Researcher: The surface this binder covers runs from a helix, across a strand rich in aromatic side chains, to a largely nonpolar loop and the C-terminal tail. It belongs to a DUF6497 family protein from Marivivens.

The target sequence is MKRFGVFMAVVCATAAGAQDIALPSGASATLFETLPEETLVRFRFMSDGLAADTDYDLIAADMTALCETTAGEVPSGLNRAVVSLSSQALPLGAVAPEVVQFFEAYTIEDGRCMWEPF

The starting 90-residue minibinder is SLADAEKILAQLEAAEGRDLDIMGEQIPLTPENIKAFIKGEISLGPFLNISAEEYRKLLEENPEEAKEIRKTSMKFQRELYKALTEFLQQ

The predicted pose of the binder on its target:
Amino acid sequence: MKRFGVFMAVVCATAAGAQDIALPSGASATLFETLPEETLVRFRFMSDGLAADTDYDLIAADMTALCETTAGEVPSGLNRAVVSLSSQALPLGAVAPEVVQFFEAYTIEDGRCMWEPF
Amino acid sequence: SLADAEKILAQLEAAEGRDLDIMGEQIPLTPENIKAFIKGEISLGPFLNISAEEYRKLLEENPEEAKEIRKTSMKFQRELYKALTEFLQQ
């Protein structure tokens, strides 16, 4: 009877794989959806570091940084973006009771995102 | 999804003529407002008593007060989303 050789198992680490963006808060976010519209672009991010009790100053700083990371993706002729940041990826217009979600609108001027009380 | 859309529409019909009270502000539960909010399209500037132009001026003149305005906006969004989500899950 022939003996079988050493079995080599390949372990594939599967990461849910989109680019991670390091945030001023120390959390990370992933861009999961970009939605061009007639007058603006929506950049939709998720972060599992976003919680219901996260400091609003940290959320504000993170969302401005996310807008400025993607400002160069806004087409010539448009100068507005909406950033969403949520604790989980959601389709636009979906609601989920345990998901934390914020939307912020910005005017983009010279690569800077200026928050609009929109 | 189509199932989610049908549920939302039925709850919008049941909510017609009602307001949410968020931090002392009355937000009408019109179908347009609910759809706009869950897509991040509703303007909060009137509820914060500041325009975008006034905010930009404030940011130059008193950045700490401007920071507090933005924090209030984020709190308002959180409370509105929570209240709306609970309403739609009834």

Modeller: All structures and outcomes here are predictions, with no binding measurements behind them. The binder's fourth helix supplies most of the contacts, reaching the target's Y56, A60, F102, W115 and P97. Each variant is compared with the incumbent, the best design so far.

Researcher: Is M74R an upgrade over the starting binder?

Modeller: No, it's a large predicted downgrade. M74 lies in the fourth helix, against the target's Y56, I59, A60 and F102. Arginine gains a salt bridge to target D57 and a hydrogen bond to Y56's backbone, but leaves I59 and F102. Those polar gains probably cannot repay putting a charge in a hydrophobic patch.

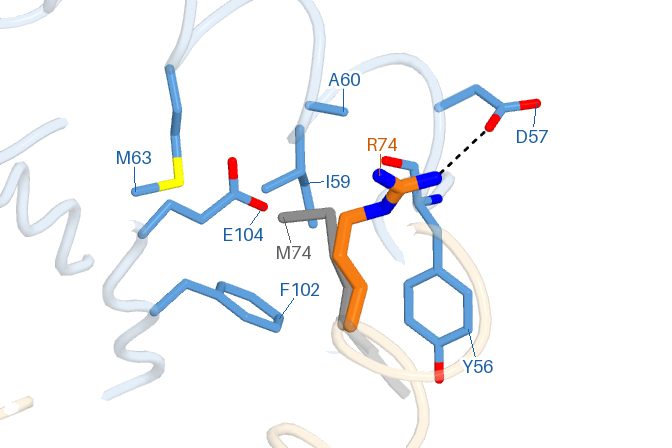
M74R near target Y56, D57, I59, A60 and F102, with the old side chain gray, the new orange and target residues blue. Here and below, any dashes link polar atoms that lie close in one sampled model; a bond that most other predictions lack is treated as absent in the text.

Researcher: Is F47K+L48P+S73P harmful or helpful?

Modeller: Helpful, by prediction, and it becomes the incumbent. In a binder loop, K47 and P48 both settle against target P117, where F47 had no steady contact and L48 only a glancing one. P73, in the fourth helix, has less contact with target W115 than serine did. A closer fit to the tail may explain the gain, but no single mutation can take credit.

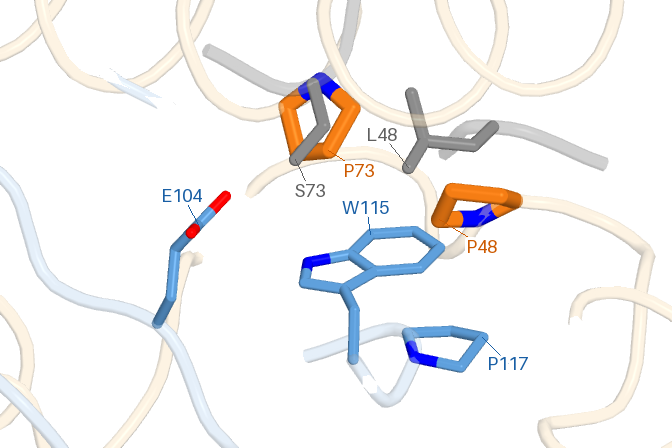
L48P and S73P with target E104, W115 and P117.

Researcher: Does L2E+K75M+Q77L give better affinity than the incumbent has?

Modeller: No, much poorer predicted affinity. Near the binder's N-terminus, E2 gives up leucine's contacts with target L90 and P91. In the fourth helix, M75 still meets target Y56, but L77 cannot make glutamine's hydrogen bond to the backbone of target F103. Either loss could matter.

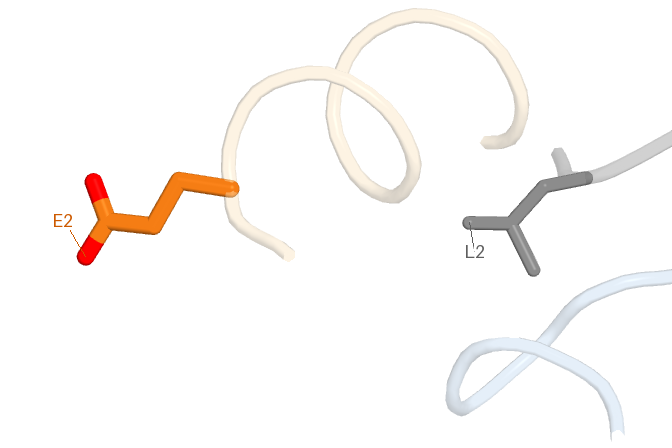
L2E, with the old binder laid onto the new pose and no target residue close enough to draw.

Researcher: Does R70Q hurt or help binding?

Modeller: Neither, in the model, so R70 stays. From the fourth helix it hydrogen-bonds to target T64, Y106 and the A60 backbone, forms a salt bridge with E104 and lies against W115. Glutamine keeps only the W115 contact. New contacts with the target's loop may compensate, but a rich network is evidently not always indispensable.

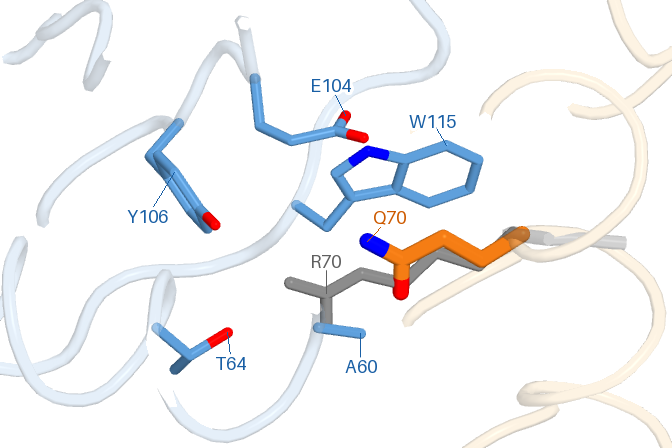
R70Q with target A60, T64, E104, Y106 and W115.

Researcher: Is S51I+R70H+M74R an upgrade?

Modeller: No, a steep predicted downgrade, and the binder cannot be placed reliably. Its loop residue S51 had no steady contact, whereas R70 and M74 had many. M74R was already damaging alone, so it is the likeliest cause.

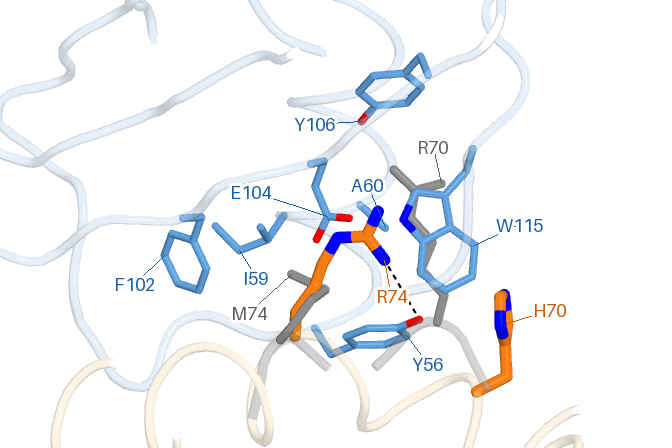
M74R and R70H with target Y56, I59, A60, F102, E104, Y106 and W115.

Researcher: Is E41M harmful or helpful?

Modeller: Very harmful, the prediction suggests. Methionine in this binder loop removes a like-charge pairing with target E37 and touches target F103, both seemingly favorable. However, the binder's A3, G40 and S43 lose hydrogen bonds to target V95, R42 and F118, respectively. The cost may lie in that wider rearrangement.

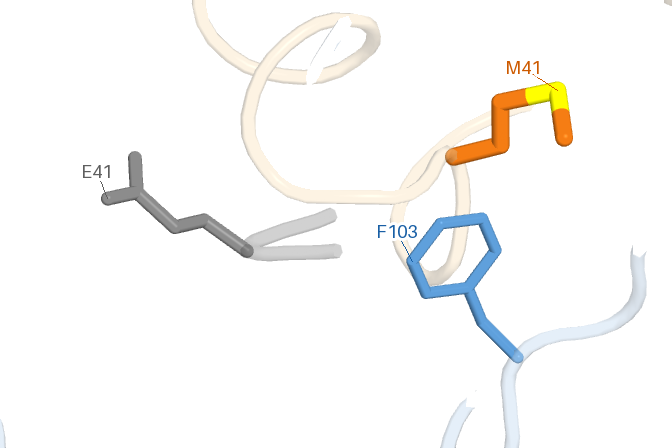
E41M with target F103, the old binder laid onto the new pose.

Researcher: Does A3L give better affinity?

Modeller: Yes, better predicted affinity, and it is carried forward. Binder residue 3 already shares a backbone hydrogen bond with target V95. Leucine keeps it and adds nonpolar contact with the same valine, plausibly burying more hydrophobic surface at little cost.

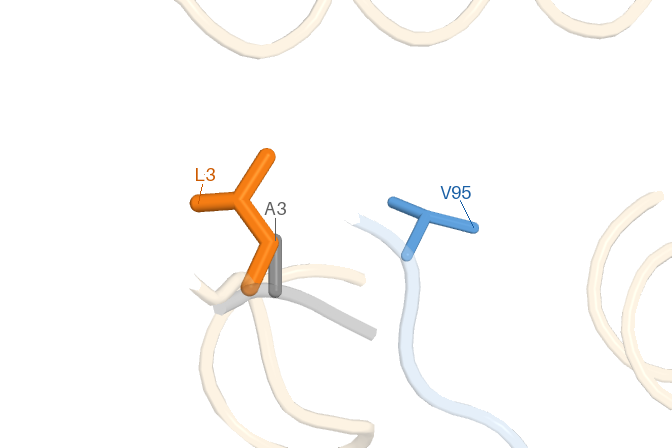
A3L beside target V95.

Researcher: Does R56E+R70L+Q77F+Y81H hurt or help?

Modeller: It hurts predicted binding badly, leaving no trustworthy placement. R56, in the binder's third helix, paired with target E109, which glutamate would be expected to repel. The other mutations replace the fourth-helix side chains that hydrogen-bonded to the target's A60, F103 and A96 backbones. Their separate effects are unknown.

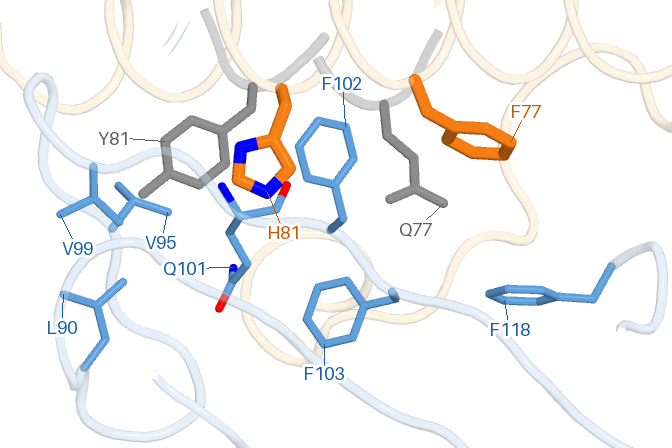
Y81H and Q77F, laid onto the earlier design's pose, with target L90, V95, Q101, F102 and F103.

Researcher: Is Q89F an upgrade?

Modeller: No, a sideways move in the prediction, and it is not kept. At the end of the fourth helix, phenylalanine extends glutamine's contact with target P97 to V95 and A96. Meanwhile binder L3 loses its side-chain contact with V95, so the gain may be merely a trade.

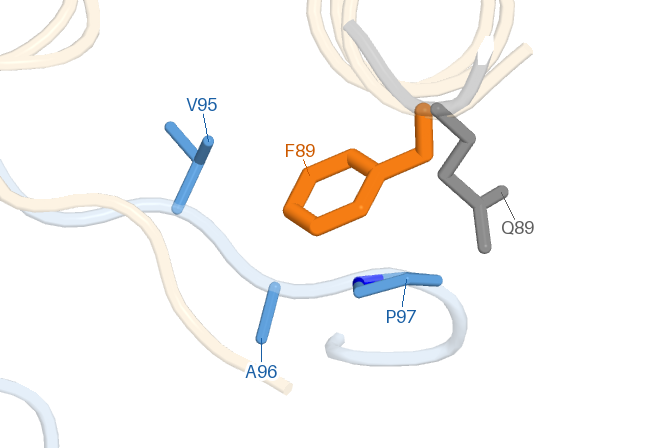
Q89F with target V95, A96 and P97.

Researcher: Is L2N+E41S+I42L+Y81V harmful or helpful?

Modeller: Strongly harmful, as modelled. In the binder's loops, N2 loses leucine's hold on target P91 and A94, S41 has no steady partner, and L42 gains contact with target F103, E104 and A105. V81 still meets target V95 but lacks tyrosine's hydroxyl for bonding to the A96 backbone. A looser grip on the target's loop is a plausible cause.

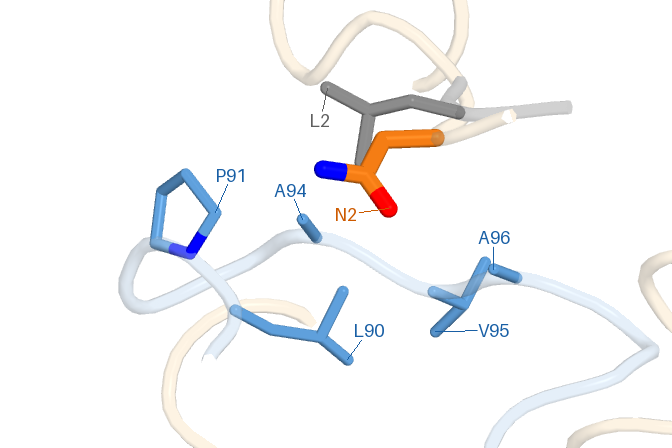
L2N with target L90, P91, A94, V95 and A96.

Researcher: Does D4S+P46L+M74L give better affinity?

Modeller: No, poorer predicted affinity. Binder loop positions 4 and 46 have little or no target contact with either side chain. L74 keeps target Y56, A60 and F102, exchanging I59 for E104. Elsewhere, binder G40 and S43 lose their hydrogen bonds, but the contacts do not reveal which mutation is responsible.

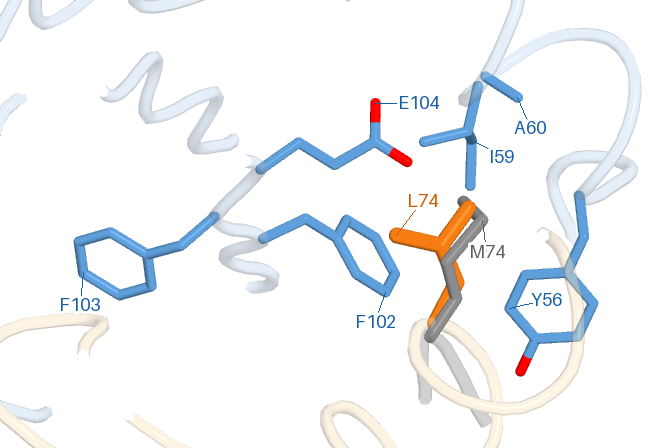
M74L with target Y56, I59, A60, F102 and E104.

Researcher: Does I38L hurt or help?

Modeller: Neither, by prediction, so the incumbent stands. From the binder's second helix, leucine retains isoleucine's contacts with target G93 and V95 and drops A94. This spot seems to accept either branched hydrophobic shape.

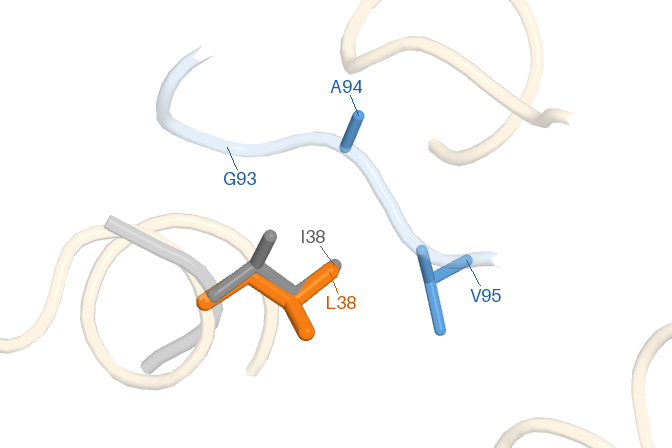
I38L with target G93, A94 and V95.

Researcher: Is S1I+F37W+R70M an upgrade?

Modeller: No, a major predicted downgrade, and the binder shifts on the target. I1 meets target Q88, and W37, in the second helix, presses against target F103. M70 loses arginine's polar bonds and lies by target W115, P117 and F118. Since R70Q shed those bonds without penalty, their loss alone is an unconvincing explanation.

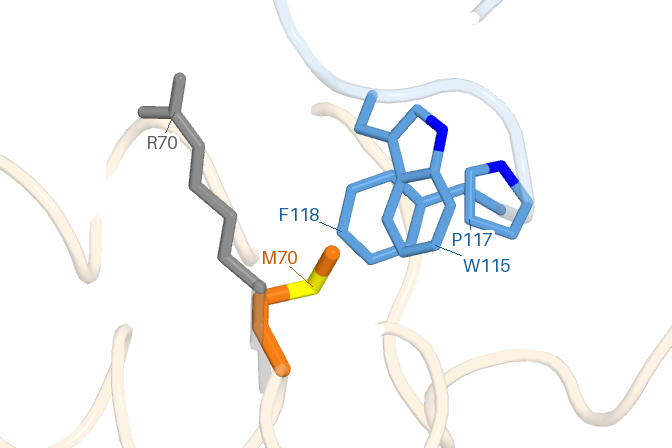
R70M with target W115, P117 and F118, the old binder laid onto the new pose.

Researcher: Is G40D+Q77N+R78I harmful or helpful?

Modeller: Harmful, the model indicates. D40 keeps the binder loop's backbone hydrogen bond to target R42. In the fourth helix, N77 touches target F103 but no longer bonds to its backbone, while I78 keeps target F102 and loses V100. The shorter side chains may simply lack the reach.

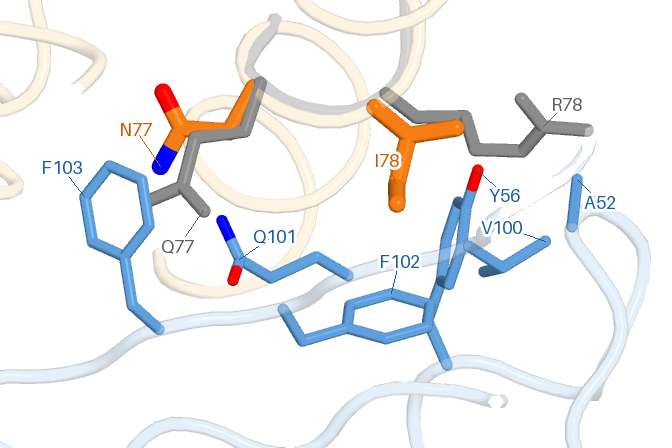
R78I and Q77N with target V100, Q101, F102 and F103.

Researcher: Does L3A+I42H+K47S+P48L give better affinity?

Modeller: No, far poorer predicted affinity. A3 loses both the backbone bond and the side-chain contact with target V95. H42 and S47 lose faint contacts with target F118, though L48 meets target W115 and P117. Undoing the helpful A3L probably contributes.

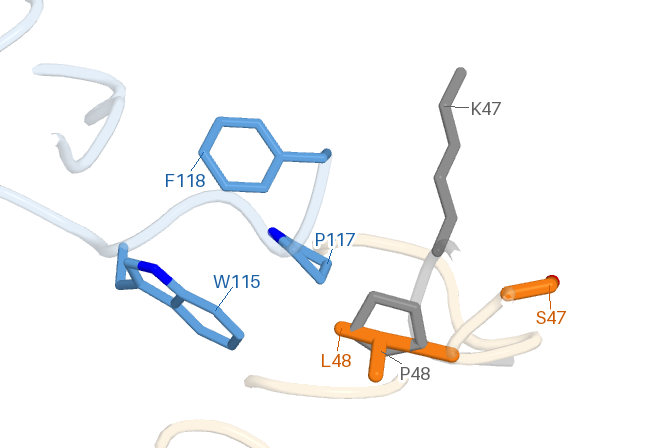
P48L and K47S with target W115, P117 and F118.

Researcher: Does L2V+A5P+I38L+M74L hurt or help?

Modeller: It helps predicted binding and becomes the incumbent. V2 only skims the target's loop, and P5, in the first helix, has no steady contact, but binder L3 now also reaches target P97. L38 and L74 make the contacts they made before. I38L alone was neutral and M74L appeared in a poorer variant, so a reshaped N-terminus is a tempting but unproven explanation.

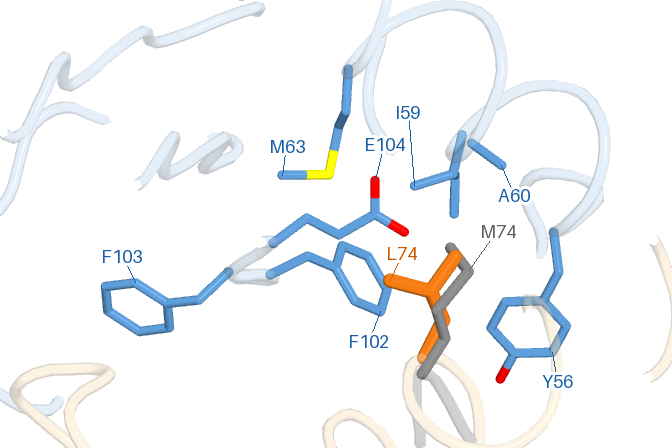
M74L with target Y56, I59, A60, F102 and E104.

Researcher: Is K71R an upgrade?

Modeller: No, a predicted sideways move, so K71 stays. Both side chains reach from the fourth helix to lie against target Y56 and form a salt bridge with target D57. Either long, positive residue seems to serve.

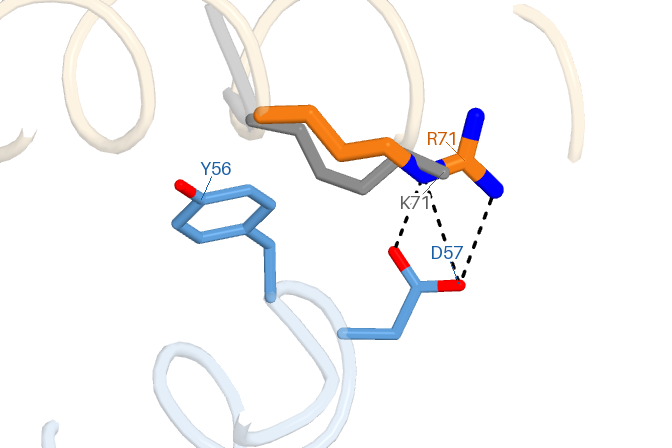
K71R with target Y56 and D57.

Researcher: Which design is best overall, and what does this target want?

Modeller: The best carries L2V+L3's leucine from A3L, together with A5P, I38L, F47K, L48P, S73P and M74L. It is predicted to bind far better than the start, with a confidently modelled interface.

Its sequence is SVLDPEKILAQLEAAEGRDLDIMGEQIPLTPENIKAFLKGEISLGPKPNISAEEYRKLLEENPEEAKEIRKTPLKFQRELYKALTEFLQQ

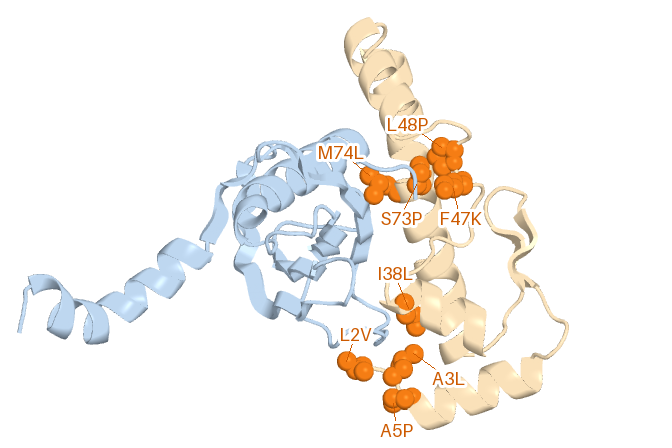
The whole final complex, target pale blue and binder pale orange, with side chains that differ from the start as orange spheres.

Modeller: The predictions favor hydrophobic cover for two regions. Binder position 74 suits methionine or leucine against target Y56, A60 and F102. The target's loop around V95 suits leucine at binder position 3 and leucine or isoleucine at 38. At the target's tail, binder K47 and P48 meet P117, although their benefit is only seen together with S73P.

Around these, the favored designs keep positive side chains at binder positions 56 and 71, facing target E109 and D57, and keep Q77 and Y81 bonded to the target's backbone. Position 70 accepts arginine or glutamine.

The clearest things to avoid are arginine at 74 and methionine at 41. Polar residues at 2 and replacements at 77 or 81 also fare poorly, though only in combinations. Extra contacts at one position appear to be worth little when they displace others.